# Design review: a nanobody against SpoVG

The target is the putative septation protein SpoVG from Acholeplasmataceae; the sequence used may be one domain of it. The modelled site spans several strands, neighbouring loops and part of a helix.

Target sequence: MKVTDVKVRKINGESRLRGVSSITFENQFVVNDIRIIEGERGIFIAMPSRKTSKGNFRDIAHPINSETRQIIENCIKTKYQDLLDNPPQEEDFSQNSEN

Starting nanobody: QVQLVESGGGLVQAGGSLRLSCAASGRTGSIRLMGWYRQAPGKQRELVAAIISEGYTSYGDFVKGRFTISRGNAKNTVYLQMNSLSVEDTAVYYCAAISLEINDDNPDKDKVEEYWGQGTQVTVSS

Modelled complex:
């Protein structure tokens, strides 16, 4: 199963949440709302989840083996690091704001 | 809102084994990761092992298959089985947890917290 696209939106804030990601597999299937979290050991990738009726959280999409988990983590971490190293040009839409 | 209590540390001879335990209490339903870090005198705190809510585990490079993290029946306790211990493993071992409470309306406002135990000393004699 091949990752064919990775998108990351950085989140700048006071919390340890650093971004939200999506991954496309085989140009055919996308998983959205993957969280990028900074902890003491570095980046932790959290799969999308929902709150259960008991108040716990359960993943709704996740890898079922270590190889696939590692592929997903590496793709997202690489994209996230690329954004840190090469920040997108600030989208100052002065022409839009002046509009 | 989460408290972590470590136990199981102590003195052991090189080549021996120890099993550490960490019990979480409080609002544990949002915990997405639990794990162990260690800090030897004069060194930075470093990852030993972590386990996430779906059961995936990760280990620091120095572990090299000697340690195993696992989760207890109640899912609020994690264990670190440490085998083939050497003097270089002497450190304070800390339990840590990361909680994530998602905000359904705005992920930018997710609540992420990191919790630490007080640590347990592991001393390996030659």
């Amino acid at each position: 199963m091949k990752v064919t696209d990775v998108k990351v939106r950085k989140i700048n804030g006071e919390s340890r949440l650093r971004g939200v990601s999506s991954i496309t597999f085989e140009n055919q299937f996308v998983v959205n709302d993957i969280r990028i979290i900074e902890g003491e050991r570095g980046i932790f990738i959290a799969m999308p989840s929902r709150k259960t009726s008991k108040g716990n959280f359960r993943d709704i999409a996740h890898p079922i083996n270590s190889e696939t988990r590692q592929i997903i983590e590496n793709c997202i971490k690489t994209k996230y690091q690329d954004l840190l190293d090469n920040p997108p040009q600030e989208e100052d839409f002065s022409q839009n704001s002046e509009n | 809102q989460v408290q972590l209590v470590e136990s199981g540390g102590g003195l052991v001879q090189a080549g021996g084994s120890l099993r550490l335990s960490c019990a979480a209490s409080g609002r544990t339903g949002s915990i997405r990761l639990m794990g162990w870090y260690r800090q030897a005198p004069g060194k930075q705190r470093e990852l030993v092992a972590a386990i996430i809510s779906e059961g995936y585990t990760s280990y620091g490079d120095f572990v090299k298959g000697r340690f195993t993290i696992s989760r207890g029946n109640a899912k609020n306790t994690v264990y670190l089985q440490m085998n083939s211990l050497s003097v270089e493993d002497t450190a304070v071992y800390y339990c840590a947890a990361i909680s994530l409470e998602i905000n359904d309306d705005n992920p930018d406002k997710d609540k992420v917290e990191e919790y630490w135990g007080q640590g347990t000393q592991v001393t390996v004699s030659s």

Numbering is sequential along each chain and follows no antibody scheme. All structures and outcomes are computed, reflecting predicted interface quality without experimental support. Every change is made in the binder, on the running best, which at first is the starting nanobody.

## 1. Glu54→Ala + Leu100→Val

Glu54 in CDR2 forms a salt bridge with target Arg69 but lies near the like-charged target Asp59. Leu100 in CDR3 rests against target Ile37. The design ranks lower, and neither change is kept. It has no reliable pose, so lost charge pairing and reduced hydrophobic contact are only possible explanations.

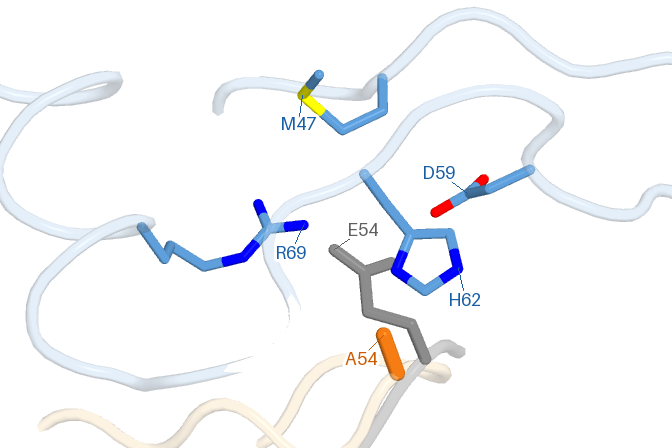
Glu54→Ala, with the old side chain in gray, the new one in orange, and target Met47, Asp59, His62 and Arg69 in blue. Only one of the repeated predictions is pictured each time, with dashes for its possible hydrogen bonds; some don't hold up in repeat predictions, and the text doesn't count them.

## 2. Thr57→Ile + Ile102→Val

Thr57 in CDR2 has no consistent target contact, while Ile102 in CDR3 lies against target Arg35 and Phe57. Computed binding goes up, making this the running best. Val102 keeps both partners, and Ile57 still has none. Binder Ser53 gains a hydrogen bond to target Asp59, and the backbone of binder Asn103 gains one to target Arg35. The smaller valine may let CDR3 settle closer, though the two changes cannot be separated.

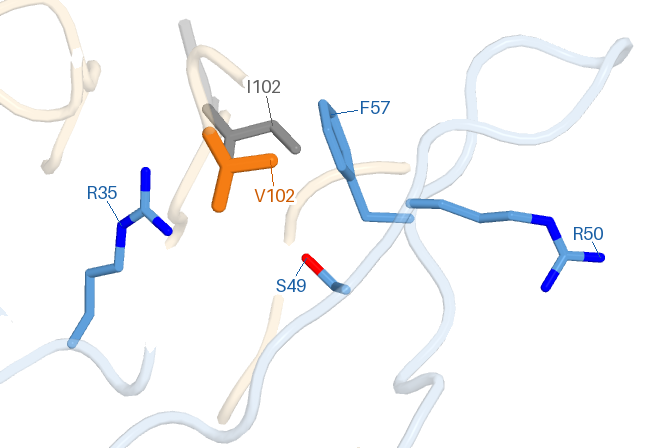
Ile102→Val beside target Arg35, Ser49, Arg50 and Phe57.

## 3. Ser30→Phe

Ser30 in CDR1 touches target Phe57. The change is predicted to impair binding and is dropped. Phe30 meets the same residue, but binder Val102 loses contact with target Arg35. The bulky ring probably disturbs how CDR1 and CDR3 share the space around target Phe57.

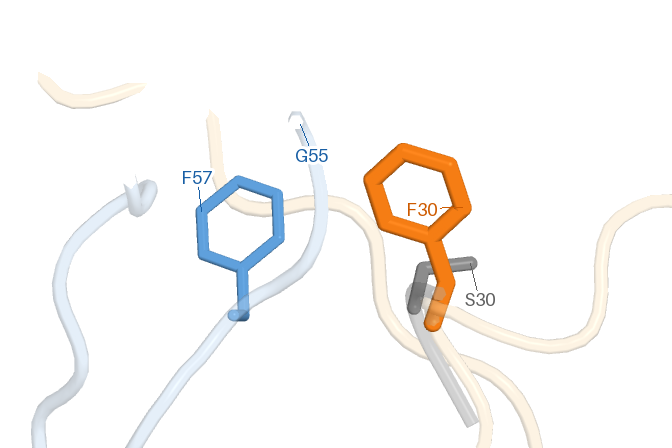
Ser30→Phe with target Gly55 and Phe57.

## 4. Leu33→Met + Glu54→Asp

Leu33 in CDR1 contacts target Phe44, and Glu54 now lies against target Asp59 and His62. The design ranks about level, so the running best stands. Met33 keeps the contact with target Phe44. Asp54 touches target His62 and pairs with target Arg69, but sits near target Asp59, which loses its hydrogen bond to binder Ser53. Both changes conserve side-chain character, which may explain the tie.

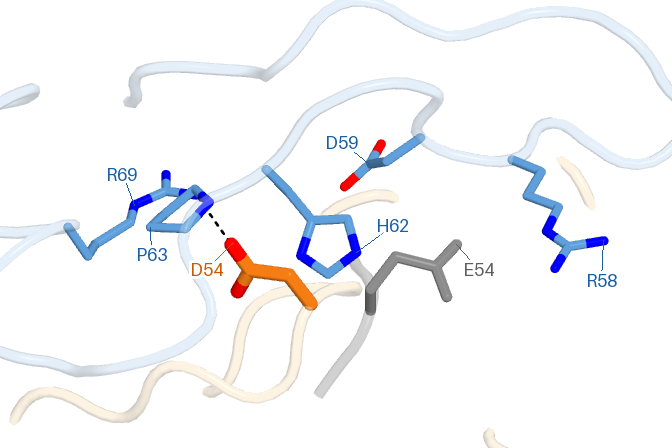
Glu54→Asp among target Asp59, His62, Pro63 and Arg69.

## 5. Ile98→Leu + Leu100→Val

In CDR3, Ile98 contacts target Phe44, and Leu100 spans target Arg35 and Ile37. This pair comes out behind in the prediction and is set aside. Leu98 reaches target Ile37 as well as Phe44, whereas Val100 retains only target Ile37. Lost reach at position 100 is a plausible cause, but the altered branching at 98 could also matter.

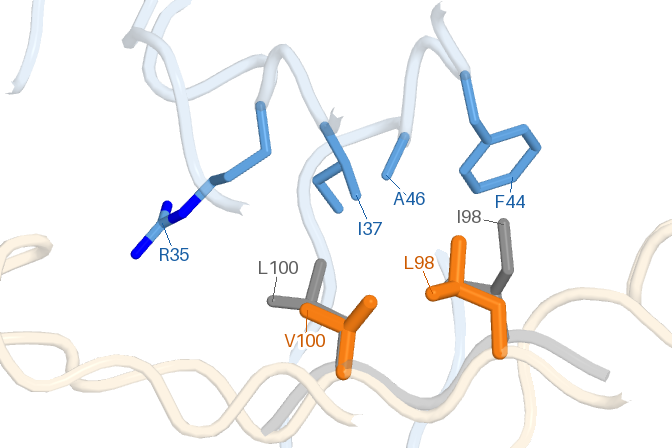
Ile98→Leu + Leu100→Val against target Arg35, Ile37, Phe44 and Ala46.

## 6. Ser30→Gly + Asn106→Asp

Ser30 sits against target Phe57, and Asn106 in CDR3 has no lasting target contact. The design ranks higher and becomes the running best. Gly30 only grazes target Phe57, and Asp106 finds no partner, so the contacts do not explain the gain. Extra backbone freedom could contribute, as could added negative charge near an arginine-rich site.

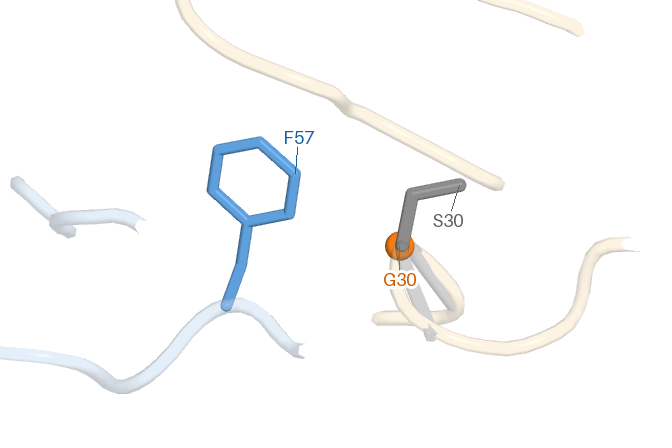
Ser30→Gly next to target Phe57.

## 7. Glu54→Tyr

Here Glu54 touches target His62 and pairs with target Arg69, while lying close to target Asp59. The change is predicted to improve binding and joins the running best. Tyr54 gives up the salt bridge and lies across target Met47, Asp59, His62 and Pro63; binder Ile98 also picks up target Ile37. The neutral ring likely helps both by covering more surface and by removing repulsion between two acids.

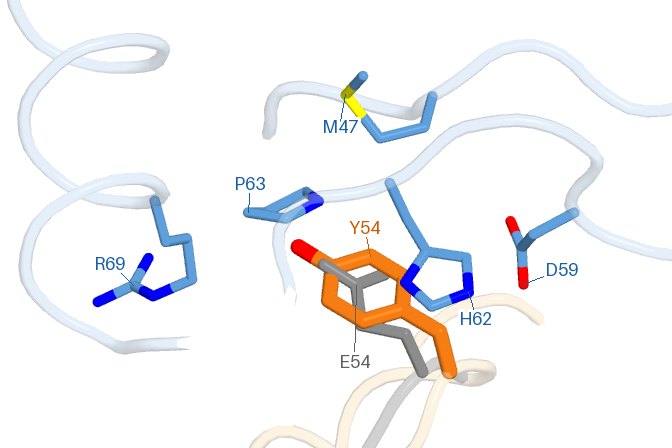
Glu54→Tyr with target Met47, Asp59, His62, Pro63 and Arg69.

## 8. Ile52→Ser + Val112→Met

Ile52 in CDR2 leans on target Phe44, and Val112 in CDR3 on target Arg16 and Ile37. Computed binding goes down sharply, and both changes are discarded. Ser52 has no stable contact, while Met112 adds target Leu17. Binder Tyr54 leaves target Asp59 and forms hydrogen bonds with target Ile45, Arg69 and Glu73. Binder Tyr56 loses target Ser66, and binder Arg45 loses its salt bridge to target Glu40. Removing hydrophobic support may shift CDR2, although the longer methionine could share the blame.

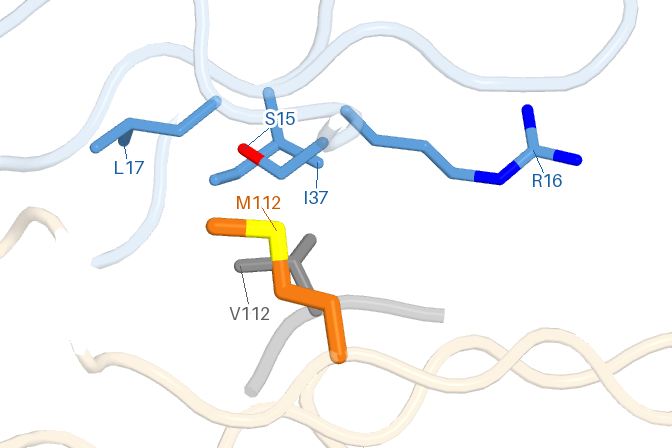
Val112→Met near target Ser15, Arg16, Leu17 and Ile37.

## 9. Gly29→Ala + Arg32→Pro

In CDR1, Gly29 shares a backbone hydrogen bond with target Phe57. Arg32 lies on target Phe44, hydrogen-bonds to the target's Ser49 and Met47 backbone, and forms a salt bridge with target Asp59. The design ranks far lower and is not kept. The prediction cannot place it with confidence. Proline cannot supply arginine's polar bonds, and either change could restrict the loop's backbone.

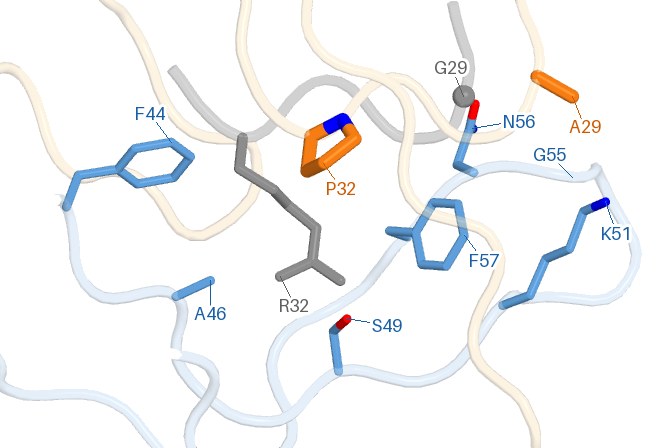
Gly29→Ala + Arg32→Pro with target Phe44, Ala46, Ser49 and Phe57.

## 10. Pro107→Gly

Pro107 in CDR3 nestles against target Val20 and Arg35. The change is predicted to be very harmful, so proline stays. Gly107 only brushes target Leu17 and Arg35. The bond from binder Asn103 to target Arg35 disappears, along with the salt bridge from binder Arg45 to target Glu40. Proline probably provides both a nonpolar surface and the stiffness that holds the loop in shape.

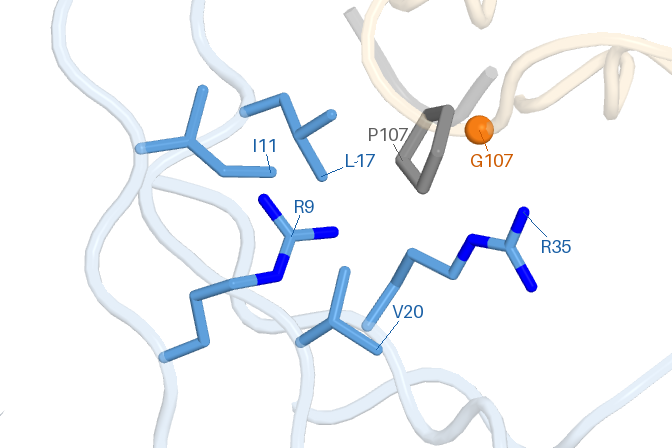
Pro107→Gly among target Leu17, Val20 and Arg35.

## 11. Leu100→Asp

Leu100 contacts target Arg35 and Ile37. The design falls far behind in the prediction, and leucine is retained. No dependable pose emerges. Although an acid might pair with the nearby arginine, the likelier effect is a poorly solvated charge against target Ile37 where a hydrophobic contact used to be.

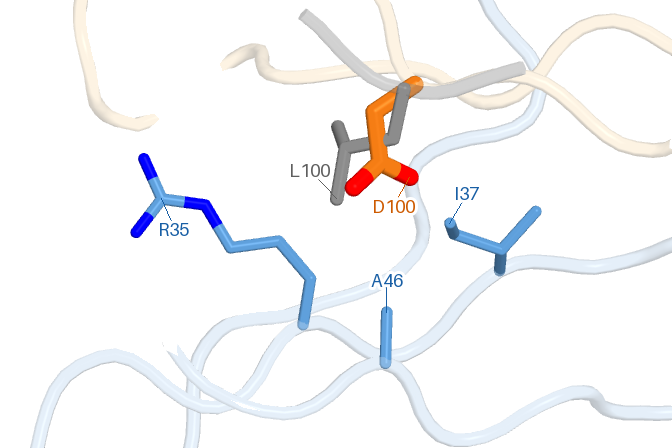
Leu100→Asp laid onto the earlier design's pose, with target Arg35, Ile37 and Ala46.

## 12. Arg32→Gln + Val102→Glu

Arg32 engages target Phe44, Met47, Ser49 and Asp59, while Val102 touches target Arg35 and Phe57. Computed binding drops steeply, leaving the running best unchanged. The pose is too uncertain to assign new contacts. Glutamine cannot form the salt bridge, and glutamate brings charge next to an aromatic ring; either might account for the loss.

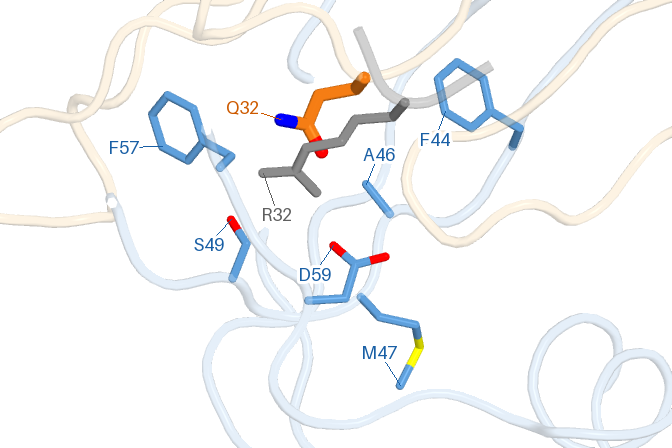
Arg32→Gln with target Phe44, Met47, Ser49 and Asp59.

## 13. Ile52→Tyr + Tyr54→Gln

Ile52 meets target Phe44, and Tyr54 covers target Met47, Asp59, His62 and Pro63. Together the changes rank lower and are dropped. Tyr52 keeps target Phe44, reaches target Arg69 and hydrogen-bonds to target Glu73, but Gln54 holds only target His62. Binder Arg45, Ser53 and Ile98 lose their links to target Glu40, Asp59 and Ile37, respectively. The added contacts seem not to repay the loss of the ring at 54, and extra bulk at 52 may carry its own cost.

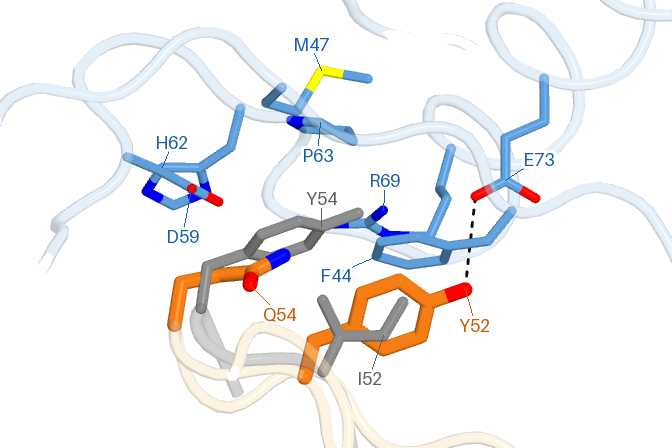
Ile52→Tyr + Tyr54→Gln beside target Phe44, His62, Arg69 and Glu73.

## 14. Tyr54→Glu + Val102→Ile

Both changes restore starting residues. Tyr54 lies over target Met47, Asp59, His62 and Pro63, and Val102 against target Arg35 and Phe57. The pair is predicted to impair binding severely and is rejected. Ile102 keeps the same partners. Glu54 touches target His62 and Asp59 and bonds to the latter's backbone, but again brings two acids together. Binder Ser53 loses target Asp59, and binder Ile98 loses target Ile37. Repulsion and reduced coverage would fit design 7, with isoleucine possibly adding to the loss.

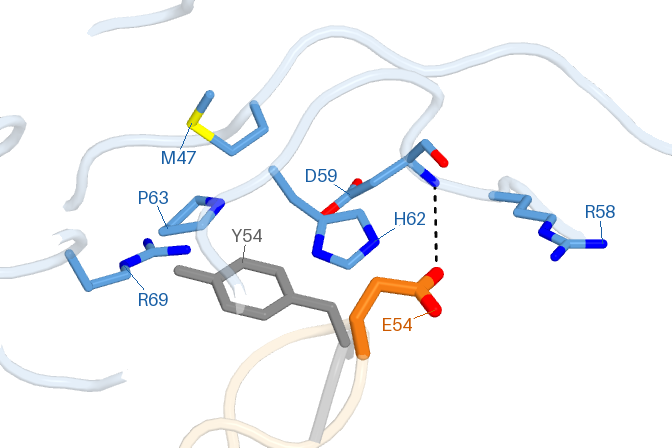
Tyr54→Glu among target Met47, Asp59, His62 and Pro63.

## 15. Val102→Ile + Asp108→Phe

Val102 contacts target Arg35 and Phe57, while Asp108 in CDR3 only skims target Ile11. The design ranks far lower, and neither change carries forward. Ile102 keeps both partners and Phe108 rests on target Ile11, but binder Pro107 parts from target Arg35. Added bulk at either position may displace the loop.

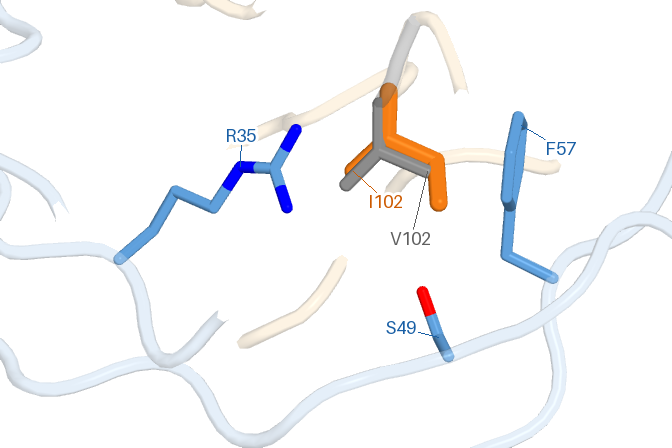
Val102→Ile with target Arg35, Ser49 and Phe57.

## 16. Tyr56→Asp + Asp110→Gln

Tyr56 in CDR2 lies against target Ser66 and Arg69 on the helix, hydrogen-bonding to the arginine. Asp110 in CDR3 touches target Leu17 and forms a salt bridge with target Arg35. Computed binding goes down by a wide margin, so both residues stay. No trustworthy pose results. Removing an aromatic contact and a charge pair may loosen two parts of the interface at once, in unknown proportions.

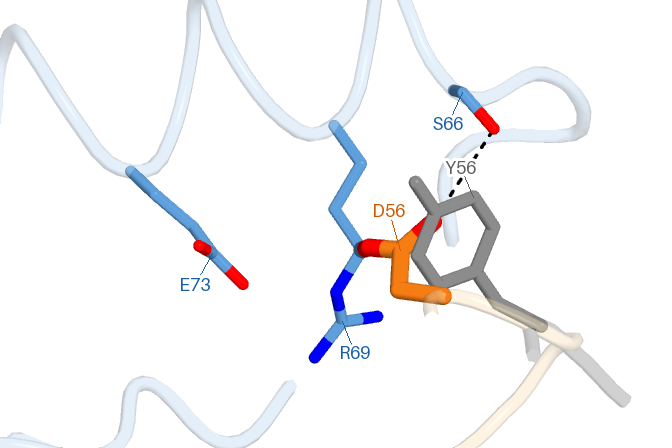
Tyr56→Asp near target Ser66, Arg69 and Glu73.

## 17. Leu33→Phe + Ser53→Asp

Leu33 touches target Phe44, and Ser53 in CDR2 hydrogen-bonds to target Asp59. The design comes out far behind in the prediction and is not adopted. Phe33 still meets target Phe44. Asp53 pairs with target Arg69 but puts a like charge beside target Asp59. Binder Tyr54 trades target Asp59 for a bond to the target's Pro63 backbone. Binder Asp108 gains a salt bridge to target Arg9, while binder Arg45 loses its own to target Glu40. Repulsion at 53, crowding at 33, or both probably outweigh the new bonds.

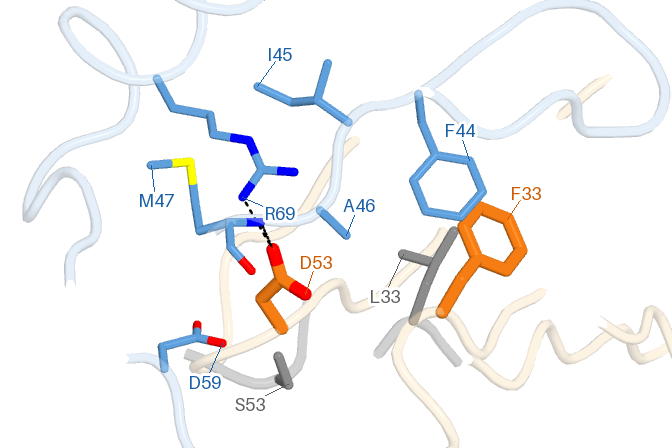
Leu33→Phe + Ser53→Asp with target Phe44, Met47, Asp59 and Arg69.

## The overall best and what the target wants

Design 7 is the overall best. It carries Ser30→Gly + Glu54→Tyr + Thr57→Ile + Ile102→Val + Asn106→Asp, ranks far higher than the start, and has a confidently predicted interface.

Final sequence: QVQLVESGGGLVQAGGSLRLSCAASGRTGGIRLMGWYRQAPGKQRELVAAIISYGYISYGDFVKGRFTISRGNAKNTVYLQMNSLSVEDTAVYYCAAISLEVNDDDPDKDKVEEYWGQGTQVTVSS

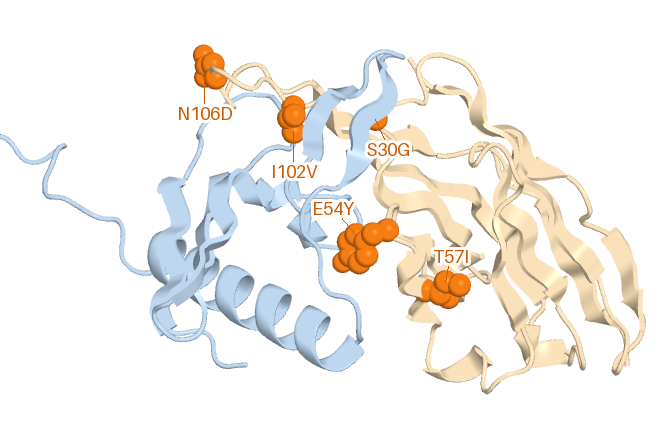
The whole final complex, with the target in pale blue, the binder in pale orange, and side chains that differ from the start as orange spheres.

The clearest lessons come from single changes. The predictions favor tyrosine over glutamate at binder position 54, where the ring covers target Met47, Asp59, His62 and Pro63. They also favor hydrophobic leucine at 100 against target Arg35 and Ile37, proline at 107 against target Val20 and Arg35, and a small residue at 30 beside target Phe57.

Paired changes give less certain support to the rest. They favor keeping binder Arg32 for its polar network, aliphatic Ile52 on target Phe44, neutral Ser53 beside target Asp59, Tyr56 on the target helix, compact Val102 against target Phe57, and Asp110 opposite target Arg35.

The predictions argue against acids beside target Asp59, a negative charge at binder position 100, a bulky ring at 30 and glycine at 107. A new hydrogen bond or salt bridge is not enough reason to keep a change, since several designs gain one while disturbing existing contacts and still rank lower.